# Interface mutations in a minibinder against a YciI-like protein

The target is a YciI-like protein from Thalassovita.

Target sequence: MSDPKSIFLVDIEYIAETDAVMAQLDAHMEFVGAGFANGDFLVAGRKMPRTGGVILARGTSKAAVEELMANDPFATSGVAQITVTEFWAGTVQDGLAEALNAALI

Starting binder sequence: GLERYLKYMFLYFINWFPPDEDEDEDEDEDAEEEFEEVLEYLRRSKHPRVRYFYRKFRRRLYKNRRYFRNRRVLDYFKRFVAKLAR

Predicted starting complex, target first:
Amino acid sequence: MSDPKSIFLVDIEYIAETDAVMAQLDAHMEFVGAGFANGDFLVAGRKMPRTGGVILARGTSKAAVEELMANDPFATSGVAQITVTEFWAGTVQDGLAEALNAALI
Amino acid sequence: GLERYLKYMFLYFINWFPPDEDEDEDEDEDAEEEFEEVLEYLRRSKHPRVRYFYRKFRRRLYKNRRYFRNRRVLDYFKRFVAKLAR
């Protein structure tokens, strides 16, 4: 069971050619939009350079977030490798701290 | 809800496509003209989801219009707009 301070770093690494990744993009963006709408995702963005993406997520456990991300079309299609790292958001900027606590409750 | 979903889908989309500094995708003059046609469709549409999207995001579309000169970005946006109208 994860601590209430836990945030999950989701690292998405493209492992297929650009055209194959682009073919999954519509479905992937629907998945990401849904995650924001339901509060699972806090931040999402592409890497610089564009070798993949990063998501900061909330969840009840690392396993639960891994299960969620296994449904990402990038994962189900095999165009990206997705890994999840749990960390404690123990030191947080003041304005952000309130937003993080509200999202958990 | 639907509004949050559309907001975040669009924001994620518009920030996904800008090329890296060393990527050089040809600008497409036809794509720029097609983008203006899509904007006019959005502005005139009576479809509730399309009307909502345009009202909420027209400034962001304008501010980021240079990205739609890229054919891949424009084609994705057209598909996104088509989904709004379903």

All structures and binding changes described here are computed predictions, not laboratory measurements.

## 1. Asn15Thr

With Asn15Thr in the binder's first helix, predicted affinity falls below that of the starting design. Asn15 only grazes target Arg46, and the mutant cannot be placed reliably on the target, so contacts do not explain the loss.

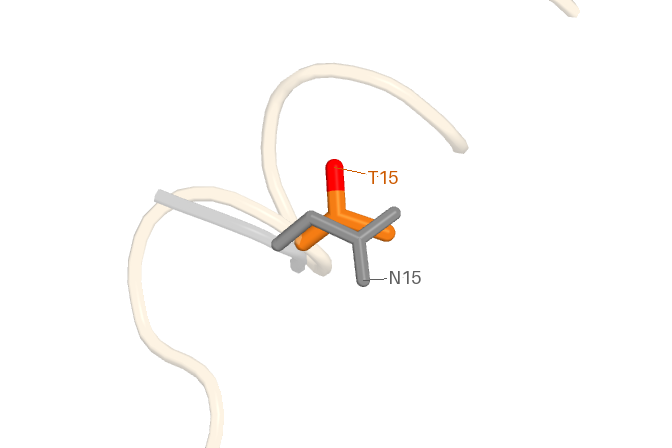
Asn15Thr, with the old side chain gray and the new one orange; target residues, blue in other close-ups, are too distant to appear. Throughout, dashed lines are the polar contacts of just the one model drawn; only those that persist from model to model count as bonds in the text.

## 2. Asp20Trp

Our model estimates that Asp20Trp leaves binding essentially unchanged. In the binder's loop, Asp20 forms a salt bridge with target Arg46, rests on Pro49 and hydrogen-bonds to the Arg50 backbone. Tryptophan instead lies against target Arg50, which may offset the lost interactions. The mutation is not kept.

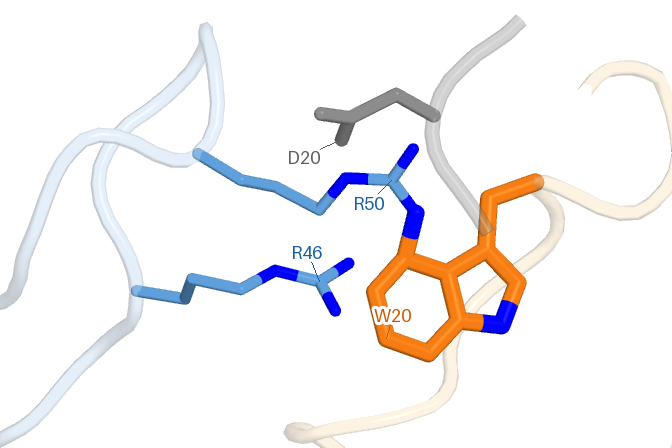
Asp20Trp beside target Arg46 and Arg50, with the old binder superimposed on the new pose.

## 3. Tyr5Ala/Met9Gln

With Tyr5Ala/Met9Gln in place, predicted binding is far stronger than for the parent, the best design so far. Tyr5 lies against Glu30, Gly33 and Ala34 on a target helix, whereas alanine just brushes Gly33, Ala34 and Ala37. Gln9 keeps methionine's contact with target Glu30 and adds Met29, while binder Trp16 gains a backbone hydrogen bond to target Arg46. Less bulk may let the first helix seat better, although neither mutation can be credited alone. This design becomes the parent.

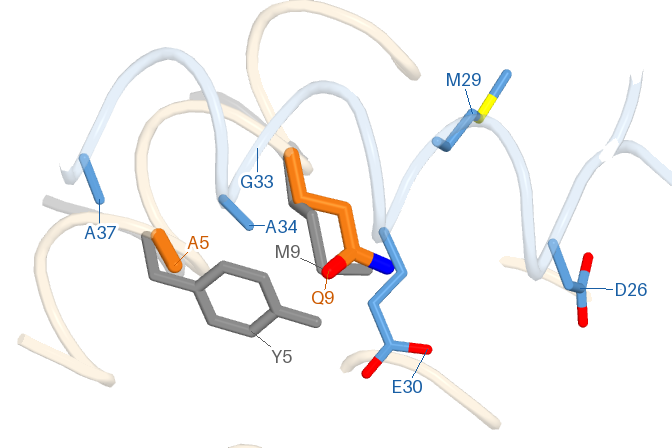
Tyr5Ala/Met9Gln facing target Met29, Glu30, Gly33, Ala34 and Ala37.

## 4. Gln9Arg

With Gln9Arg, the computed affinity drops. Arginine retains the packing against target Met29 and Glu30 and adds a salt bridge to Asp26. That bridge may be worth little because binder Arg79 already pairs with the same aspartate. Gln9 stays.

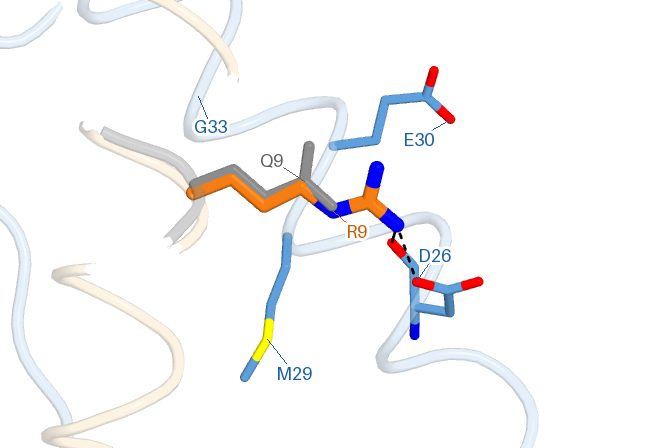
Gln9Arg near target Asp26, Met29 and Glu30.

## 5. Ala5Glu/Trp16Tyr

Our model estimates that Ala5Glu/Trp16Tyr makes little difference to binding. Glu5 meets target Gly33, Ala34 and Ala37 more fully than alanine does. Tyr16 preserves tryptophan's hydrogen bond to target Tyr14 and most of its packing, but loses the backbone bond to Arg46. Another aromatic ring seems tolerable in this pairing, though opposing effects could cancel. The parent is retained.

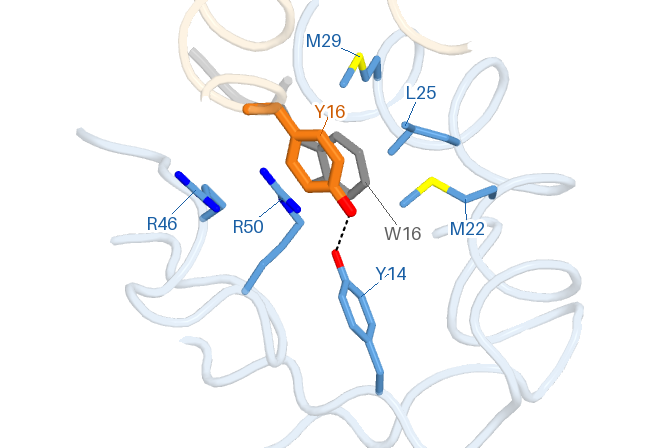
Trp16Tyr among target Tyr14, Met22, Leu25, Met29, Arg46 and Arg50.

## 6. Tyr8His/Glu21Gln

With Tyr8His/Glu21Gln in place, modelled binding is far weaker than for the parent. Both tyrosine and histidine rest against target Phe36, and binder position 21 has no lasting contact in either form. A smaller, more polar ring may suit phenylalanine less well, or the loop may miss its negative charge; the contacts do not settle the cause.

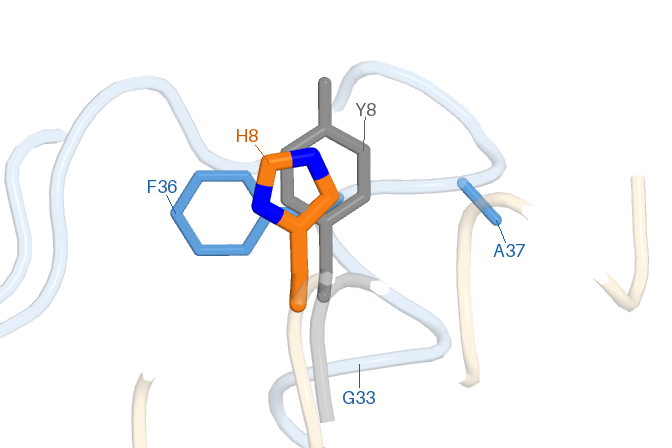
Tyr8His beside target Gly33, Phe36 and Ala37.

## 7. Leu6Arg

With Leu6Arg, predicted affinity rises. Leucine makes no persistent contact, whereas the long, positive arginine reaches from the first helix to form a salt bridge with target Glu30. This apparently outweighs the loss of a bridge between binder Arg72 and target Asp19. The mutation is carried forward.

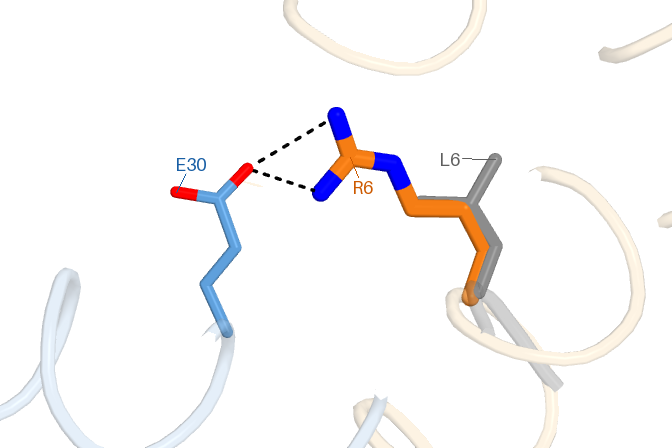
Leu6Arg beside target Glu30.

## 8. Asn15Gly/Phe17Tyr

Our model estimates that Asn15Gly/Phe17Tyr diminishes binding. Binder position 15 still only skims target Arg46. Tyr17 keeps phenylalanine's contact with target Leu25 but loses Met22 and the backbone hydrogen bond to Arg50. Glycine may also loosen the helix, so either mutation could be responsible.

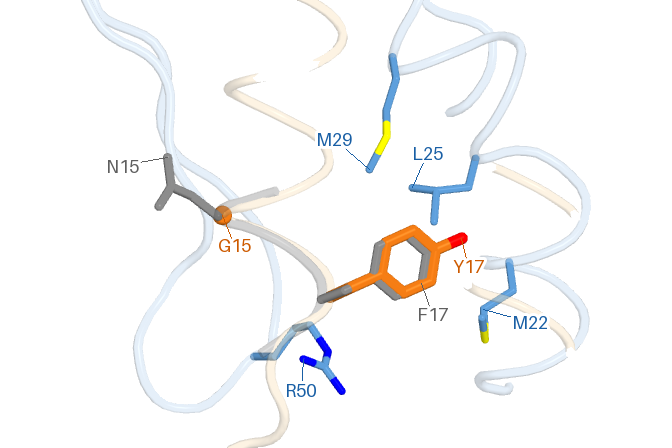
Asn15Gly/Phe17Tyr with target Met22, Leu25, Met29 and Arg50.

## 9. Trp16Tyr/Pro18Leu

With Trp16Tyr/Pro18Leu in place, binding is predicted to be weaker than for the parent. Tyr16 still hydrogen-bonds to target Tyr14 but gives up packing against Tyr14, Met22 and Arg50. Leu18 keeps proline's backbone bonds to target Arg46 and Arg50, yet binder Phe17 and Asp20 lose their hydrogen bonds to Arg50, and Asp20 shifts from target Pro49 to Met48. Together the mutations appear to disturb the junction of helix and loop.

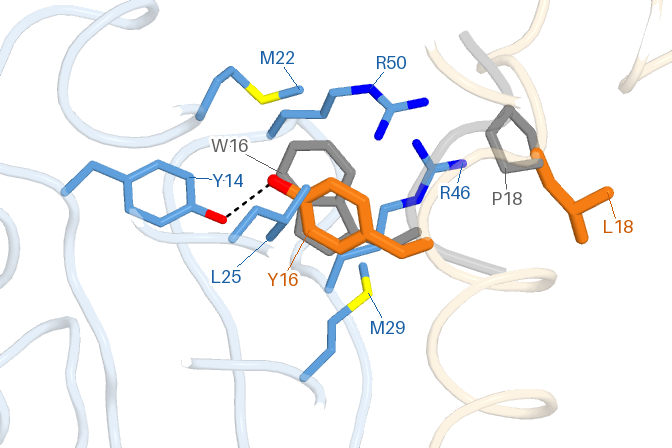
Trp16Tyr/Pro18Leu with target Tyr14, Met22, Arg46 and Arg50.

## 10. Phe17Ile/Arg72Trp

With Phe17Ile/Arg72Trp, the computed affinity increases. Ile17 gives up phenylalanine's packing against target Met22 and Leu25 and its backbone bond to Arg50, which it now only grazes. On the binder's fourth helix, Trp72 covers both Met22 and Leu25, where arginine reached only Met22. The indole plausibly takes over this hydrophobic patch, though the two effects are not separated. Both mutations enter the parent.

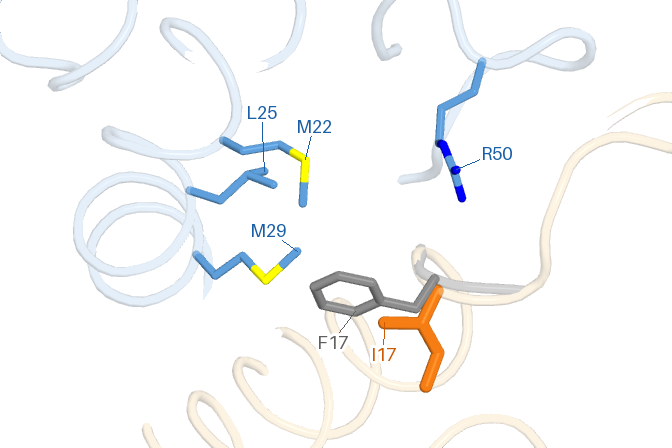
Phe17Ile near target Met22, Leu25, Met29 and Arg50.

## 11. Trp16Asn

Our model estimates that Trp16Asn greatly diminishes binding. Trp16 hydrogen-bonds to target Tyr14 and nestles among Leu25, Met29, Arg46 and Arg50, whereas asparagine engages only Arg46. Binder Arg4, Tyr12 and Asp20 also lose contacts, suggesting that the large ring both fills this site and steadies the wider interface.

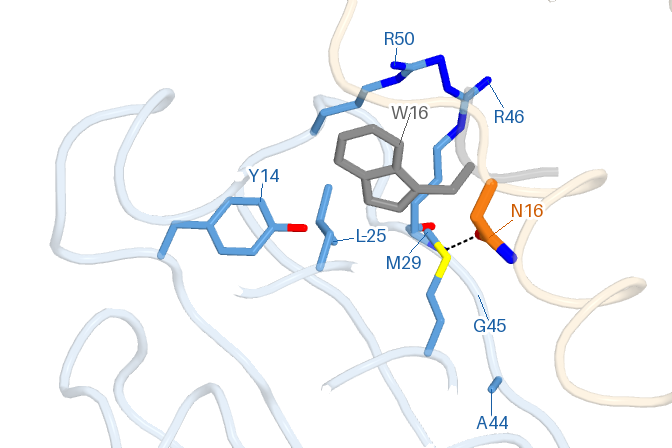
Trp16Asn among target Tyr14, Leu25, Met29, Arg46 and Arg50.

## 12. Tyr12His

With Tyr12His in place, expected binding is weaker than for the parent. Histidine still sits against target Met29, Val32, Ala44 and Gly45, but loses tyrosine's hydrogen bond and packing with His28, probably because it is too short. Along the same binder helix, Phe13 and Trp16 lose packing against target Met29 and Arg46, respectively.

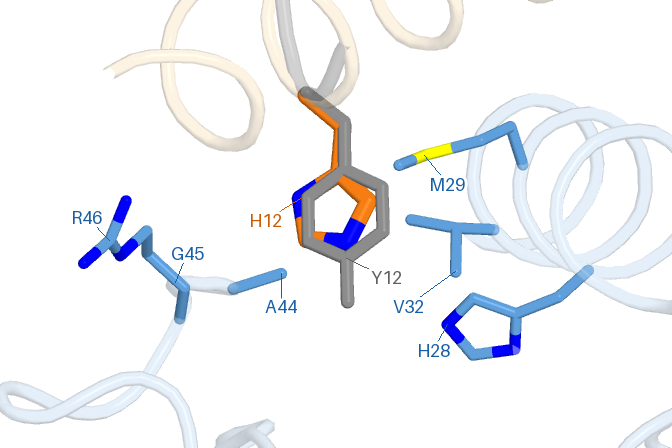
Tyr12His with target His28, Met29, Val32, Ala44 and Gly45.

## 13. Trp16Asn/Pro18Leu

With Trp16Asn/Pro18Leu, predicted affinity declines. Asn16 lies against target Gly45 without tryptophan's contacts to Tyr14, Leu25 and Met29, and Leu18 lacks proline's backbone bond to target Arg46. Binder Ile17 now meets target Leu25 and Met29, and binder Asp20 pairs with target Arg50, perhaps compensating in part.

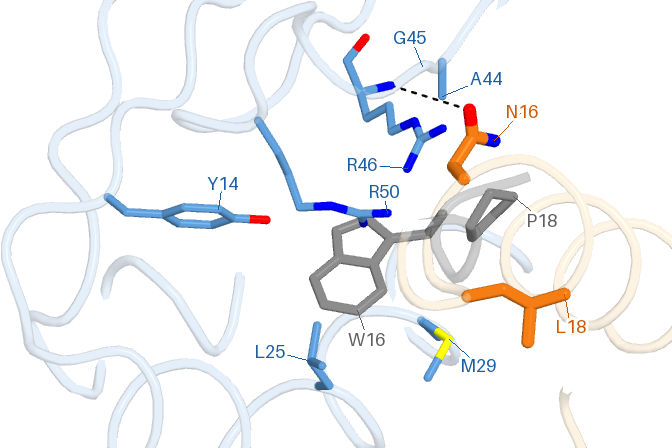
Trp16Asn/Pro18Leu with target Tyr14, Leu25, Met29, Gly45, Arg46 and Arg50.

## 14. Ala5Val/Glu23Asp

Our model estimates that Ala5Val/Glu23Asp does not appreciably change binding. Valine sits more firmly than alanine against target Gly33 and Ala34, and Asp23 in the binder's loop preserves glutamate's salt bridge with target Arg50. These modest changes seem tolerated, but neither is adopted.

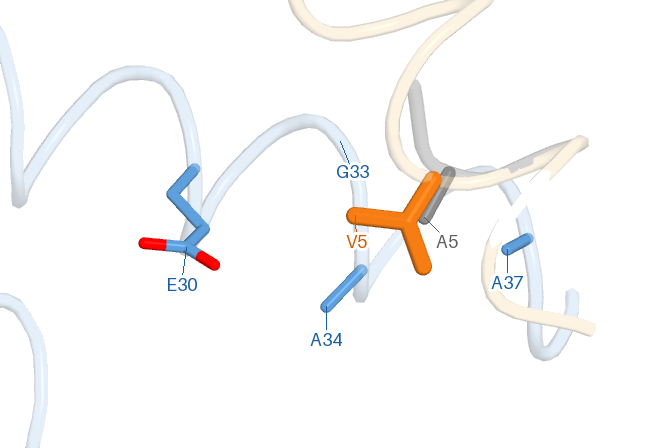
Ala5Val facing target Glu30, Gly33, Ala34 and Ala37.

## 15. Trp16Asn/Phe35Tyr

With Trp16Asn/Phe35Tyr in place, modelled binding is much weaker than for the parent. Position 35, on the binder's second helix, has no stable target contact before or after. Asn16 again holds only target Arg46, and the result resembles that of Trp16Asn alone, so losing the indole is the likely cause.

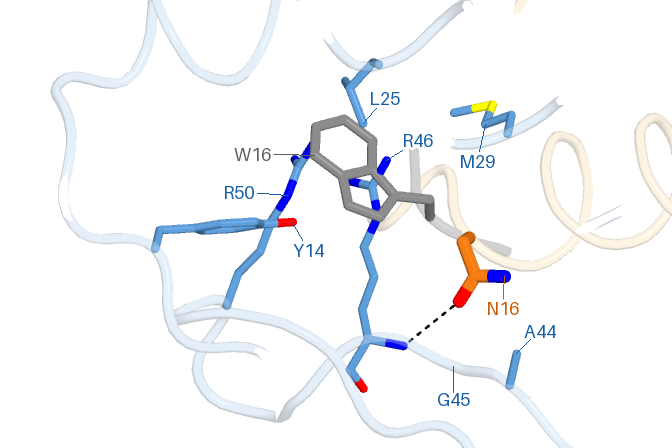
Trp16Asn near target Tyr14, Leu25, Met29 and Arg46.

## 16. Leu11Arg/Trp16Asn

With Leu11Arg/Trp16Asn, the computed affinity falls sharply. Neither residue at binder position 11 engages the target steadily, and Asn16 forfeits target Tyr14, Leu25 and Met29. Binder Ile17 and Asp20 gain the same contacts as in design 13, so these evidently cannot replace tryptophan or by themselves explain the milder loss there.

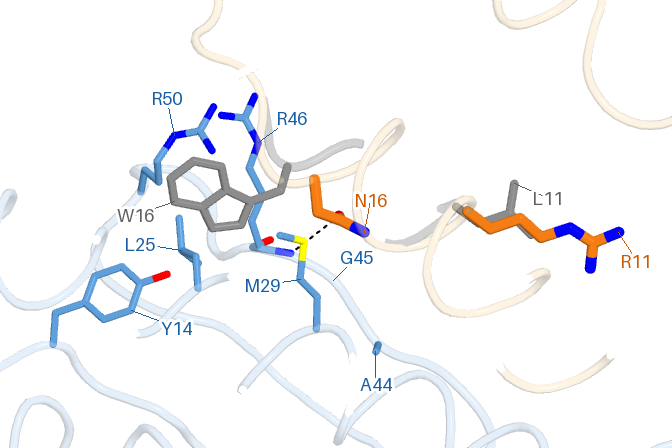
Leu11Arg/Trp16Asn with target Tyr14, Leu25, Met29, Gly45 and Arg50.

## 17. Trp16Glu/Trp72Asp

Our model estimates that Trp16Glu/Trp72Asp severely weakens binding. Glu16 touches target Gly45 and keeps backbone-mediated bonds with Arg46 and Arg50, but abandons Tyr14, Leu25 and Met29. Asp72 loses hold of target Met22 and Leu25. Carboxylates are costly to desolvate and probably make poor partners for this nonpolar surface.

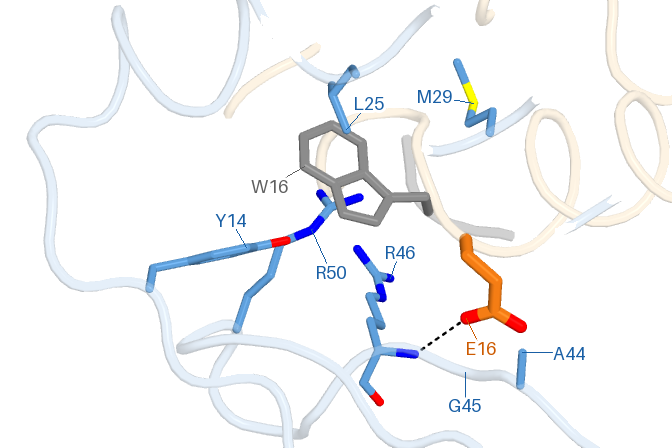
Trp16Glu among target Tyr14, Leu25, Met29, Gly45, Arg46 and Arg50.

## 18. Glu3Leu

With Glu3Leu in place, predicted binding is about the same as for the parent, which is retained. Neither side chain makes a lasting target contact from the start of the first helix. Binder Arg4 loses its hydrogen bond to the backbone of target Phe36 at no evident cost.

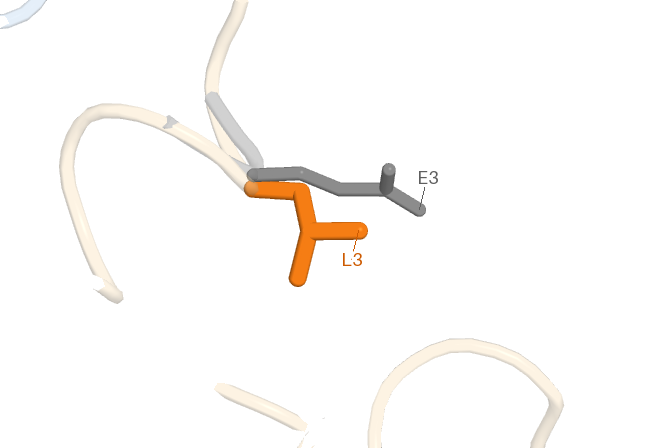
Glu3Leu, with no target residue near enough to be drawn.

## What the predictions favor

The best design overall is design 10, which carries Tyr5Ala/Leu6Arg/Met9Gln/Phe17Ile/Arg72Trp. Its interface is modelled with confidence, and its predicted binding is far stronger than that of the starting design.

Final binder sequence: GLERARKYQFLYFINWIPPDEDEDEDEDEDAEEEFEEVLEYLRRSKHPRVRYFYRKFRRRLYKNRRYFRNRWVLDYFKRFVAKLAR

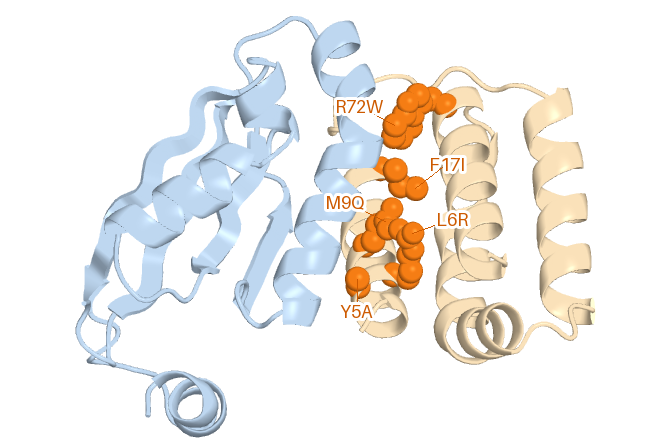
The final complex, with the target pale blue, the binder pale orange and side chains that differ from the start as orange spheres.

The predictions favor an aromatic core on the binder's first helix. Trp16 covers target Leu25 and Met29 while hydrogen-bonding to Tyr14, Tyr12 reaches target His28, and Tyr8 rests against target Phe36. On the fourth helix, Trp72, favored together with Ile17, covers target Met22 and Leu25. Alanine at binder position 5, paired with Gln9, is preferred to the original tyrosine and methionine, although valine and glutamate are tolerated at position 5 in the combinations tried.

Complementary charges surround this core. Binder Arg6, Arg79 and Lys83 meet the acidic patch of target Asp26 and Glu30, while binder Asp20 and Glu23 face target Arg46 and Arg50, which the backbone of binder Pro18 also holds. A salt bridge does not guarantee a predicted gain, however: Asp20 is replaceable by tryptophan, and Gln9Arg is unfavorable.

The predictions argue against threonine at binder position 15, histidine at position 12 and, more strongly, the Tyr8His/Glu21Gln pair. Most consistently, they disfavor exchanging the large ring of binder Trp16 for a small polar or acidic side chain.